The starting design is an antibody Fv set against an HTH arsR-type domain-containing protein from Kiloniella. The target sequence may represent only one domain of that protein.

Target: MSNIFKTLGDEGRLRLCLCCFQNPCSVSELSEATGQSQSLTSHNLRHLRDARILVSKKVGRQVHYELADDHIRHVIADMAHHVLEVHD

Starting design: VH: QVQLVQSGAEVKKPGASVKVSCKASGYTFTDYVTHWVRQAPGQRLEWMGWIRAHNGKIKYSQKFQGRVTITRDTSASTAYMELSSLRSEDTAVYYCAGTRLILLIDHGMEYWGQGTLVTVSS VL: DIQMTQSPSTLSASVGDRVTITCRASQSVYFLLAWYQQKPGKAPKLLIYDIDNLQSGVPSRFSGSGSGTEFTLTISSLQPDDFATYYCQQSTYNTYTFGQGTKVEIK

This is the structural model for those sequences.
Amino acid sequence: MSNIFKTLGDEGRLRLCLCCFQNPCSVSELSEATGQSQSLTSHNLRHLRDARILVSKKVGRQVHYELADDHIRHVIADMAHHVLEVHD
Amino acid sequence: QVQLVQSGAEVKKPGASVKVSCKASGYTFTDYVTHWVRQAPGQRLEWMGWIRAHNGKIKYSQKFQGRVTITRDTSASTAYMELSSLRSEDTAVYYCAGTRLILLIDHGMEYWGQGTLVTVSS
Amino acid sequence: DIQMTQSPSTLSASVGDRVTITCRASQSVYFLLAWYQQKPGKAPKLLIYDIDNLQSGVPSRFSGSGSGTEFTLTISSLQPDDFATYYCQQSTYNTYTFGQGTKVEIK
Repeated sequence: MSNIFKTLGDEGRLRLCLCCFQNPCSVSELSEATGQSQSLTSHNLRHLRDARILVSKKVGRQVHYELADDHIRHVIADMAHHVLEVHD
Repeated sequence: QVQLVQSGAEVKKPGASVKVSCKASGYTFTDYVTHWVRQAPGQRLEWMGWIRAHNGKIKYSQKFQGRVTITRDTSASTAYMELSSLRSEDTAVYYCAGTRLILLIDHGMEYWGQGTLVTVSS
Repeated sequence: DIQMTQSPSTLSASVGDRVTITCRASQSVYFLLAWYQQKPGKAPKLLIYDIDNLQSGVPSRFSGSGSGTEFTLTISSLQPDDFATYYCQQSTYNTYTFGQGTKVEIK
């Protein structure tokens, strides 16, 4: 319980989870969309996977990430609805 | 002003293919995803697929997988949708629609082309 | 597959009436729910995104609400320009599904 909450308390990791809400995403897509370096993105994705917030799967030679289950999706959705009210 | 201008109406025989173009102006084409959506007479809107302009990544609706090909030409700010092995039930108005992704999320189809009527008849 | 069902399929109302259109999803679509207006012979127009956010240039008489699997579009005071068909649309789970539409006819 506290591990998931602690992990999502980082804005960089939260933004990565939001990116995965609608579609599975590759490391390069996530790096580009968030403005994080590929190394920082990979580091954060490992934390999210280890905390069971994201899951990964191979798609050809690439690894794609998606939200782990419906419980995680519900948490991320509530945070996103509150945070993403303005398009800029 | 933002505009999506589509190619003109087409009449096709069963078994043929059709390719519809969608030229964007008034926004940076490479920042947008372009969707293709069709509407048969009296029917609901039906999503066919999307393409992300900057990298060419695509997603197709399961229903159209194998018959639809979506491409783009970034130098022309134009997206294309080609539907093969046409049948009479493919008679519809085909729309392109563009939207900007926010953290890779598509929140709604913001800008629409005028539509292209494709008629498939023997 | 997520199915989107609107009700009613058709409604008749007078200018000035409050109109409510319901959209139900076969499973939770969370917040990725949009509403579109379509007039005969025209492309759809985005009205509302993320359940309740009004698209720029859309009159304030339009509003959205709901959560999870049940959503509503409300027109607070129907105007002659509001004669149209309305569609809800979900975009959760890598798919884009529209409802069957609700035709609003002015009495």

Residues are numbered sequentially along each chain, without an antibody numbering scheme. However plausible they look, all structures and binding effects described here are computed, not measured.

In CDR-H3, VH Leu103 rests against the target's helical Arg15, Leu18 and Cys19, while VH Leu104 lies among Cys19, Cys25, Glu29 and Ala33. In CDR-H2, VH Arg52 and Lys57 form salt bridges with target Glu29, and VH His54 hydrogen-bonds to Glu32. VL Tyr30, Phe31 and Leu32 gather around target Phe21, with the aromatic pair extending along the helix from Arg73 to His81. VH Asp106, VL Ser91 and VL Asn94 use their backbones to hydrogen-bond to Gln22, in a target loop. This design is the first baseline.

## Candidate 1: CDR-H3

VH His107→Arg is predicted to be neutral. The histidine only grazes target Leu84, whereas the longer arginine lies against it, and VH Ile105 also gains contact there. This extra packing brings no evident advantage, and the baseline stands.

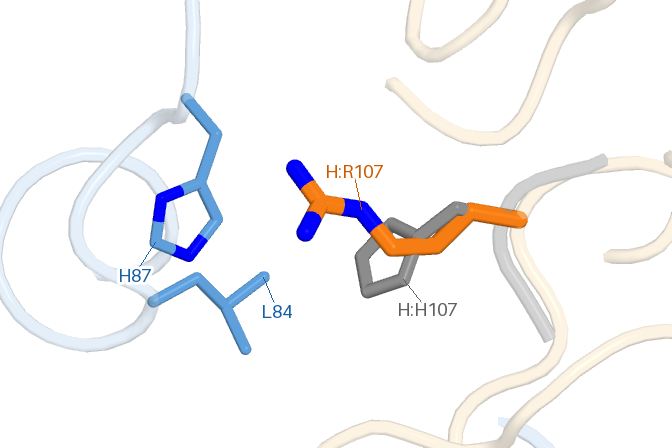
VH His107→Arg beside target Leu84 and His87, with the old side chain gray, the new one orange and target residues blue. Each close-up shows one of several predicted models, with close polar atoms joined by dashes; some don't hold up in repeat predictions, and the text doesn't count them.

## Candidate 2: CDR-H3, CDR-L1 and CDR-L3

With VH Asp106→Ser + VL Tyr30→His + VL Ser91→Arg, predicted affinity decreases sharply. The complex cannot be modelled reliably, so the new contacts are unknown. In the baseline, Asp106 and Ser91 bond to target Gln22, and Tyr30 covers Phe21, Arg73, His74 and Ala77. A bulky arginine might crowd the Gln22 loop, and a smaller ring might cover the helix less well, but the effects cannot be separated. All three replacements are dropped.

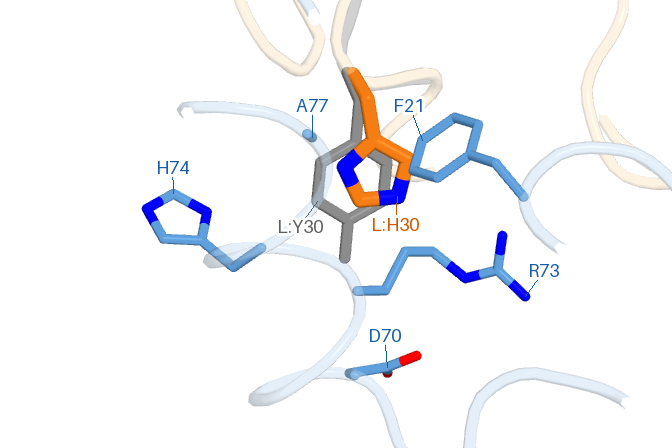
VL Tyr30→His, laid onto the baseline's pose, with target Phe21, Asp70, Arg73, His74 and Ala77.

## Candidate 3: CDR-H2

VH Lys57→His leaves predicted affinity about the same. The salt bridge to target Glu29 becomes a hydrogen bond, and packing against that residue persists. VH Asn55 adds a hydrogen bond to Glu29, and VH Leu104 reaches target Leu30. Neutral hydrogen bonds can apparently stand in for this ion pair, but the baseline keeps its lysine.

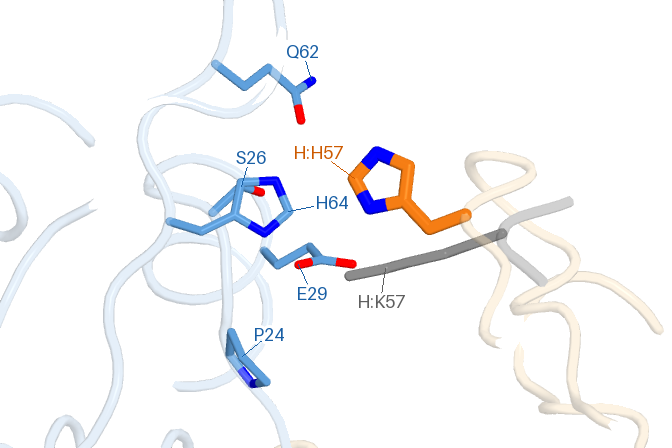
VH Lys57→His with target Pro24, Ser26, Glu29, Gln62 and His64.

## Candidate 4: CDR-H3

The modelled interface deteriorates with VH Leu104→Ile. Isoleucine keeps leucine's contacts with target Cys19, Cys25, Glu29 and Ala33 and even adds Leu30, so lost partners do not explain the result. It branches closer to the backbone, which may suit the site or the loop less well. Leucine is retained.

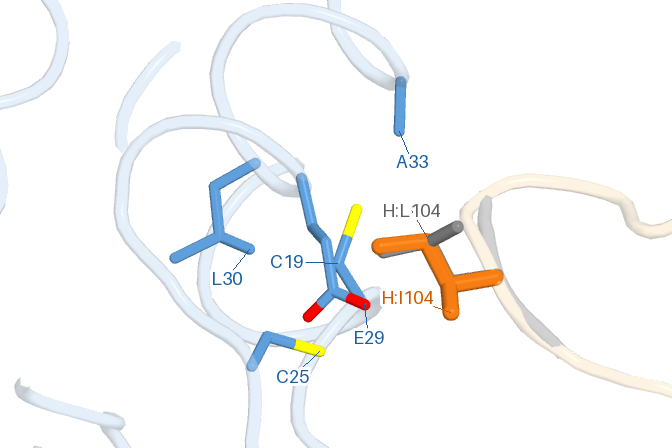
VH Leu104→Ile among target Cys19, Cys25, Glu29, Leu30 and Ala33.

## Candidate 5: CDR-L1

VL Tyr30→Ile is predicted to be deleterious. Isoleucine still meets target Phe21, Arg73, His74 and Ala77. Elsewhere, VH Ile105 gains contact with Phe21 and VH Leu103 loses Arg15. A broad aromatic ring probably fits against the flat groups of phenylalanine, arginine and histidine better than a compact aliphatic chain does. Tyrosine stays.

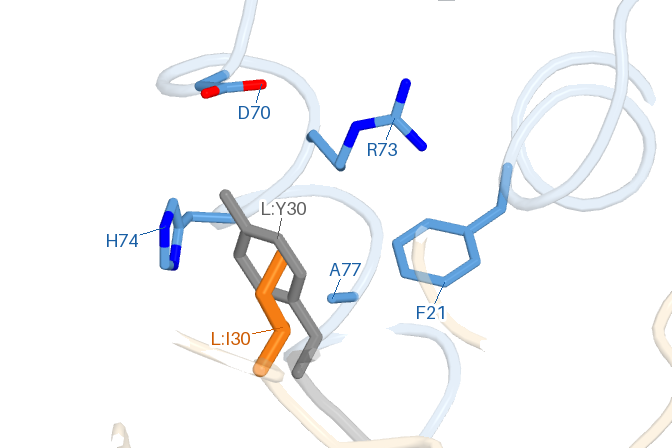
VL Tyr30→Ile with target Phe21, Asp70, Arg73, His74 and Ala77.

## Candidate 6: CDR-L2

Predicted affinity is essentially unchanged by VL Ile51→Tyr. Where isoleucine brushes target His81, tyrosine lies against it and forms a hydrogen bond. Such a bond may do little more than replace one with water. The replacement is not carried forward.

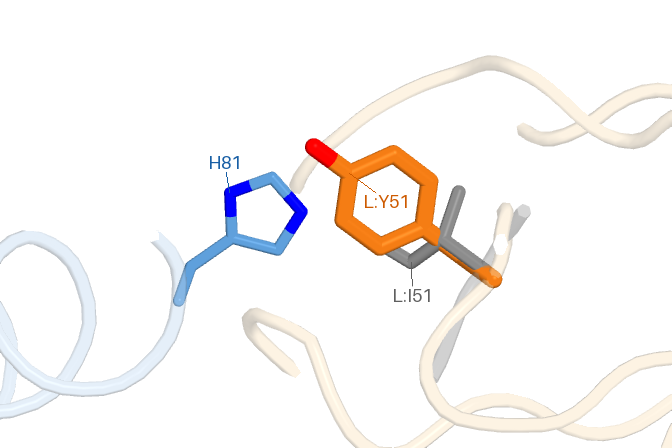
VL Ile51→Tyr beside target His81.

## Candidate 7: CDR-H3, CDR-L2 and CDR-L3

The combination VH His107→Arg + VL Asn53→Lys + VL Tyr93→Arg is predicted to be neutral. Arg107 and Lys53 turn marginal contacts into salt bridges with target Asp88 and Glu85, respectively, and both Arg107 and VH Ile105 settle against Leu84. Arg93 pairs with target Asp70, but it also inherits tyrosine's place against Arg73, bringing like charges together. That repulsion could offset the new attractions, although its effect is not isolated. The baseline is unchanged.

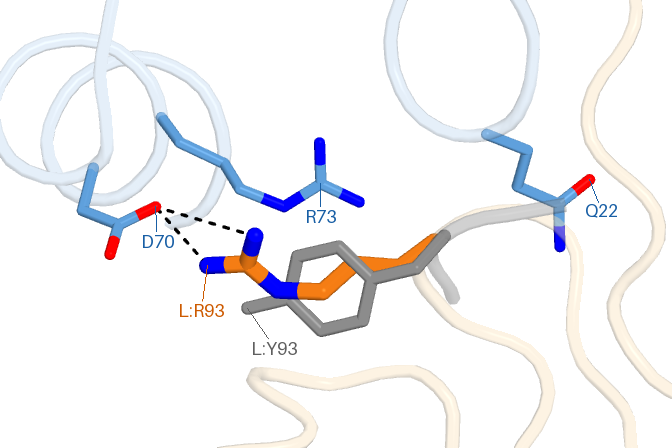
VL Tyr93→Arg with target Gln22, Asp70 and Arg73.

## Candidate 8: CDR-L3

Predicted affinity decreases with VL Thr92→Lys. Threonine touches target Phe21, while lysine finds no lasting partner. VH Lys59 gains a hydrogen bond to Asn23, but VH Leu104 loses contact with Glu29. A long, charged side chain seems poorly suited to the edge of Phe21, and the replacement is discarded.

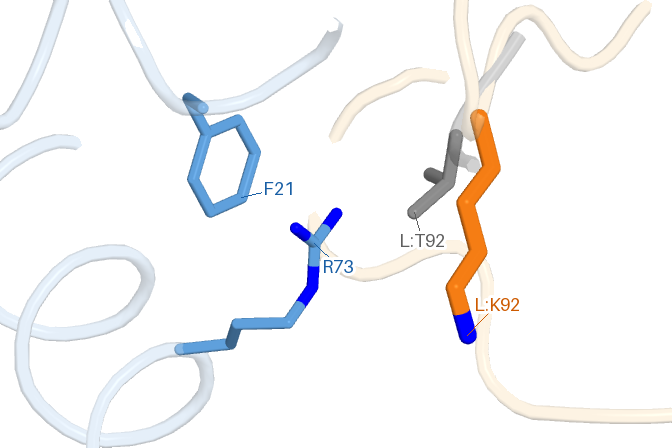
VL Thr92→Lys near target Phe21 and Arg73.

## Candidate 9: CDR-H3

VH Leu104→Lys is predicted to be strongly deleterious. No dependable binding arrangement emerges. Although target Glu29 is close by, leucine's other neighbours, Cys19, Cys25 and Ala33, are largely nonpolar, and burying a charge among them is probably costly. Together with the isoleucine result, this suggests that both hydrophobicity and shape matter here. Leucine remains.

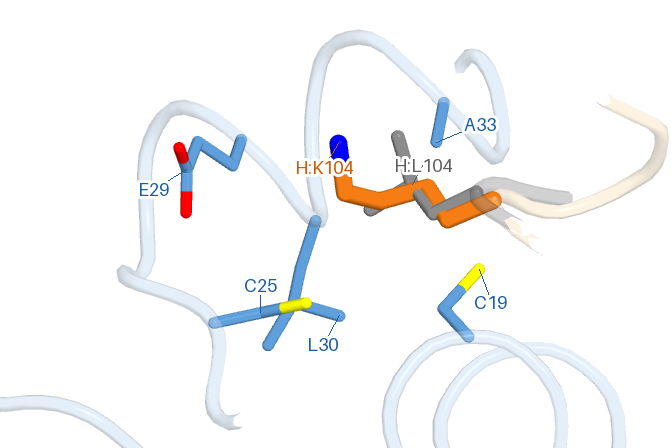
VH Leu104→Lys with target Cys19, Cys25, Glu29, Leu30 and Ala33.

## Candidate 10: CDR-H3 and CDR-L3

With VH Leu104→Ile + VL Tyr93→Ala + VL Tyr96→Phe, the modelled interface deteriorates. Ile104 keeps leucine's partners, but Ala93 gives up target Arg73, and Phe96 loses tyrosine's faint contact with Gln22 and Asn23. VL Asn94 trades its backbone hydrogen bond to Gln22 for simple packing. VH His54 loses its bond to Glu32, and VH Lys57 its packing against Glu29. Since Ile104 is unfavorable alone, the cost of the VL replacements remains uncertain. None is kept.

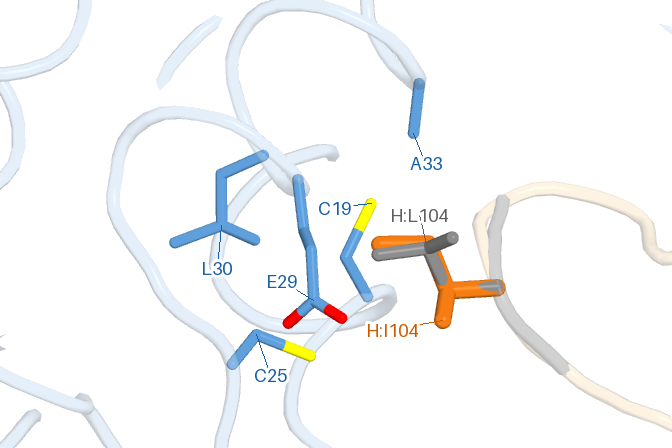
VH Leu104→Ile, as part of the combination, among target Cys19, Cys25, Glu29, Leu30 and Ala33.

## Candidate 11: CDR-H2

Predicted affinity increases with VH His54→Lys. The hydrogen bond to target Glu32 gives way to a glancing contact, while VH Leu104 gains contact with Leu30. These changes do not readily explain the gain. Lysine may be attracted to the acidic helix bearing Glu29 and Glu32 even without a fixed ion pair. This candidate becomes the baseline.

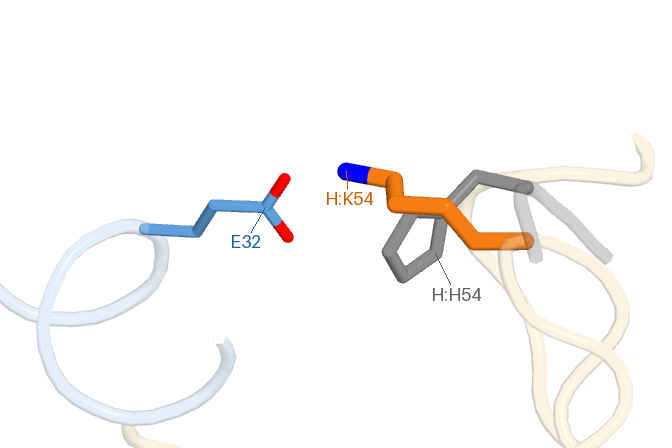
VH His54→Lys beside target Glu32.

## Candidate 12: CDR-H2, CDR-H3 and CDR-L3

VH Lys57→Arg + VH Thr99→Ala + VL Tyr96→Glu makes little difference to predicted affinity. In the current baseline, Lys57 forms a salt bridge with target Glu29 and hydrogen-bonds to His64 and the backbone of Pro24. Arginine reproduces all of this. Position 99 has no lasting target contact before or after, and Glu96 gives up only a faint contact with Gln22 and Asn23. The main interactions are preserved, and the baseline holds.

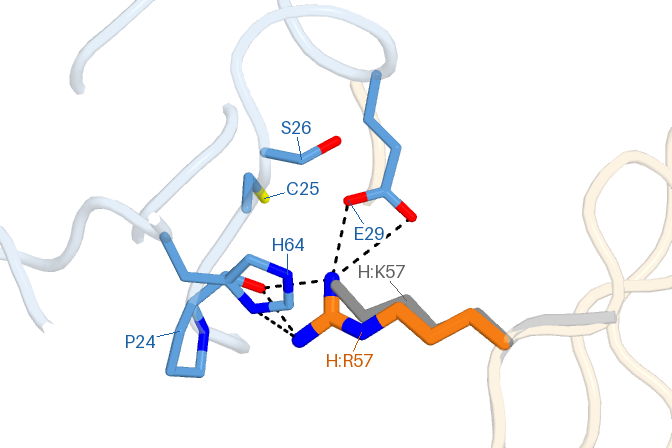
VH Lys57→Arg with target Pro24, Cys25, Ser26, Glu29 and His64.

## Candidate 13: CDR-H3

VH Asp106→Met is predicted to be beneficial. The hydrogen bond to target Gln22 survives, as it comes from the binder's backbone, while VH Leu103 loses contact with Leu18. No new contact accounts for the gain. One possibility is that methionine avoids the cost of drawing an unpaired carboxylate away from water. Met106 joins Lys54 in the baseline.

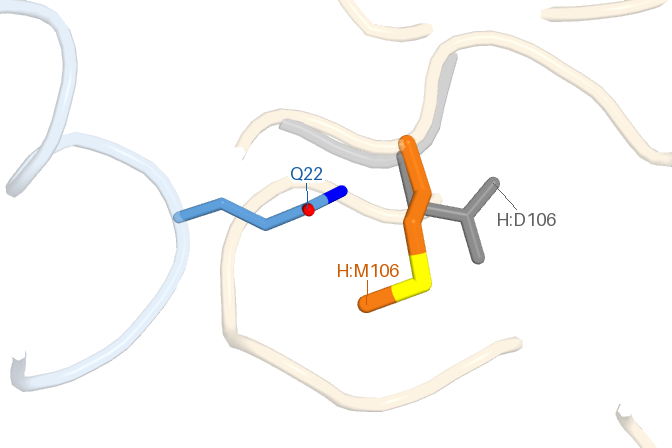
VH Asp106→Met beside target Gln22.

## Candidate 14: CDR-H3 and CDR-L3

For VH Ile105→Leu + VL Thr92→Asp + VL Tyr93→Arg, predicted affinity decreases. Leu105 makes firmer contact with target Leu18 and Gln22. Asp92 exchanges packing against Phe21 for a salt bridge with Arg73, and Arg93 again pairs with Asp70 while lying close to the like-charged Arg73. The new ion pairs may not repay the lost packing and the repulsion, but no single replacement can be blamed. The set is dropped.

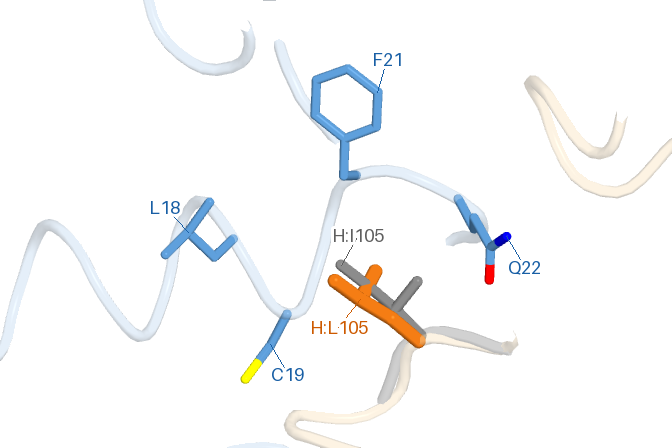
VH Ile105→Leu with target Leu18, Cys19, Phe21 and Gln22.

## Candidate 15: CDR-H3, CDR-L2 and CDR-L3

The modelled interface improves with VH His107→Arg + VL Asn53→Lys + VL Thr95→Pro. Arg107 lies against target Leu84 and forms a salt bridge with Asp88, while Lys53, previously out of contact, pairs with Glu85. VH Ile102 and Ile105 close on Leu84, and Ile102 also meets His87. Pro95, like threonine, has no lasting target contact, but may reshape CDR-L3: VL Ser91 and Asn94 each lose a hydrogen bond to Gln22, and VL Thr92 leaves Phe21.

Arg107 and Lys53 also appear in the neutral candidate 7. The difference could come from keeping VL Tyr93, adding proline or the altered baseline, so the credit belongs to the set. All three replacements are carried forward.

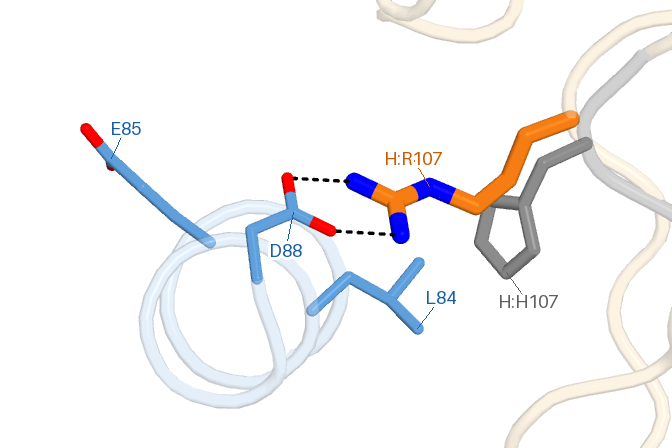
VH His107→Arg with target Leu84, Glu85 and Asp88.

## The resulting design

Candidate 15 is the best design overall, with a confidently modelled interface and a large predicted improvement over the start. It carries VH His54→Lys + VH Asp106→Met + VH His107→Arg + VL Asn53→Lys + VL Thr95→Pro. In this model, Lys54 forms a salt bridge with target Glu32, and Met106 lies against Gln22.

Final design: VH: QVQLVQSGAEVKKPGASVKVSCKASGYTFTDYVTHWVRQAPGQRLEWMGWIRAKNGKIKYSQKFQGRVTITRDTSASTAYMELSSLRSEDTAVYYCAGTRLILLIMRGMEYWGQGTLVTVSS VL: DIQMTQSPSTLSASVGDRVTITCRASQSVYFLLAWYQQKPGKAPKLLIYDIDKLQSGVPSRFSGSGSGTEFTLTISSLQPDDFATYYCQQSTYNPYTFGQGTKVEIK

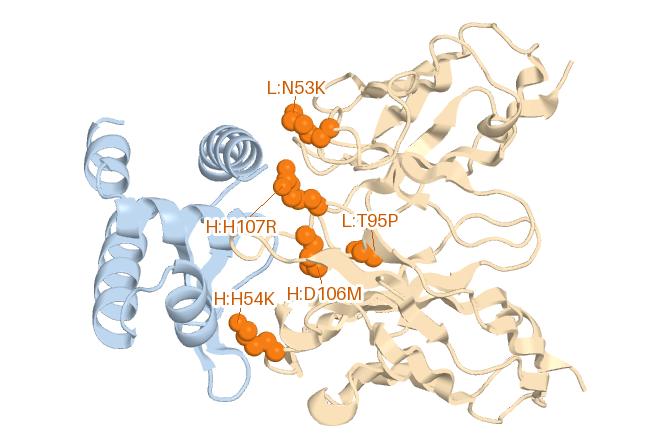
The whole final complex, with the target pale blue, the binder pale orange and side chains that differ from the start as orange spheres.

## What the target asks of a binder

The predictions favor a well-fitted nonpolar centre: leucine at VH 104 against target Cys19, Cys25 and Ala33, and tyrosine at VL 30, flanked by Phe31 and Leu32, around target Phe21. Target Gln22 is held through backbone hydrogen bonds from VL 91 and VH 106, where methionine is preferred to aspartate.

Around this centre, the models favor positive side chains facing acidic ones. VH Arg52, Lys54 and Lys57 meet target Glu29 and Glu32, with position 57 also tolerating histidine or, in combination, arginine. As part of a set, VH Arg107 and VL Lys53 meet Asp88 and Glu85, beside hydrophobic packing against Leu84.

The predictions argue against lysine or isoleucine at VH 104, isoleucine at VL 30 and lysine at VL 92. More tentatively, they discourage any charge at VL 92 and a positive charge beside target Arg73. Added contacts alone do not reliably raise predicted affinity; shape and charge must also suit their surroundings.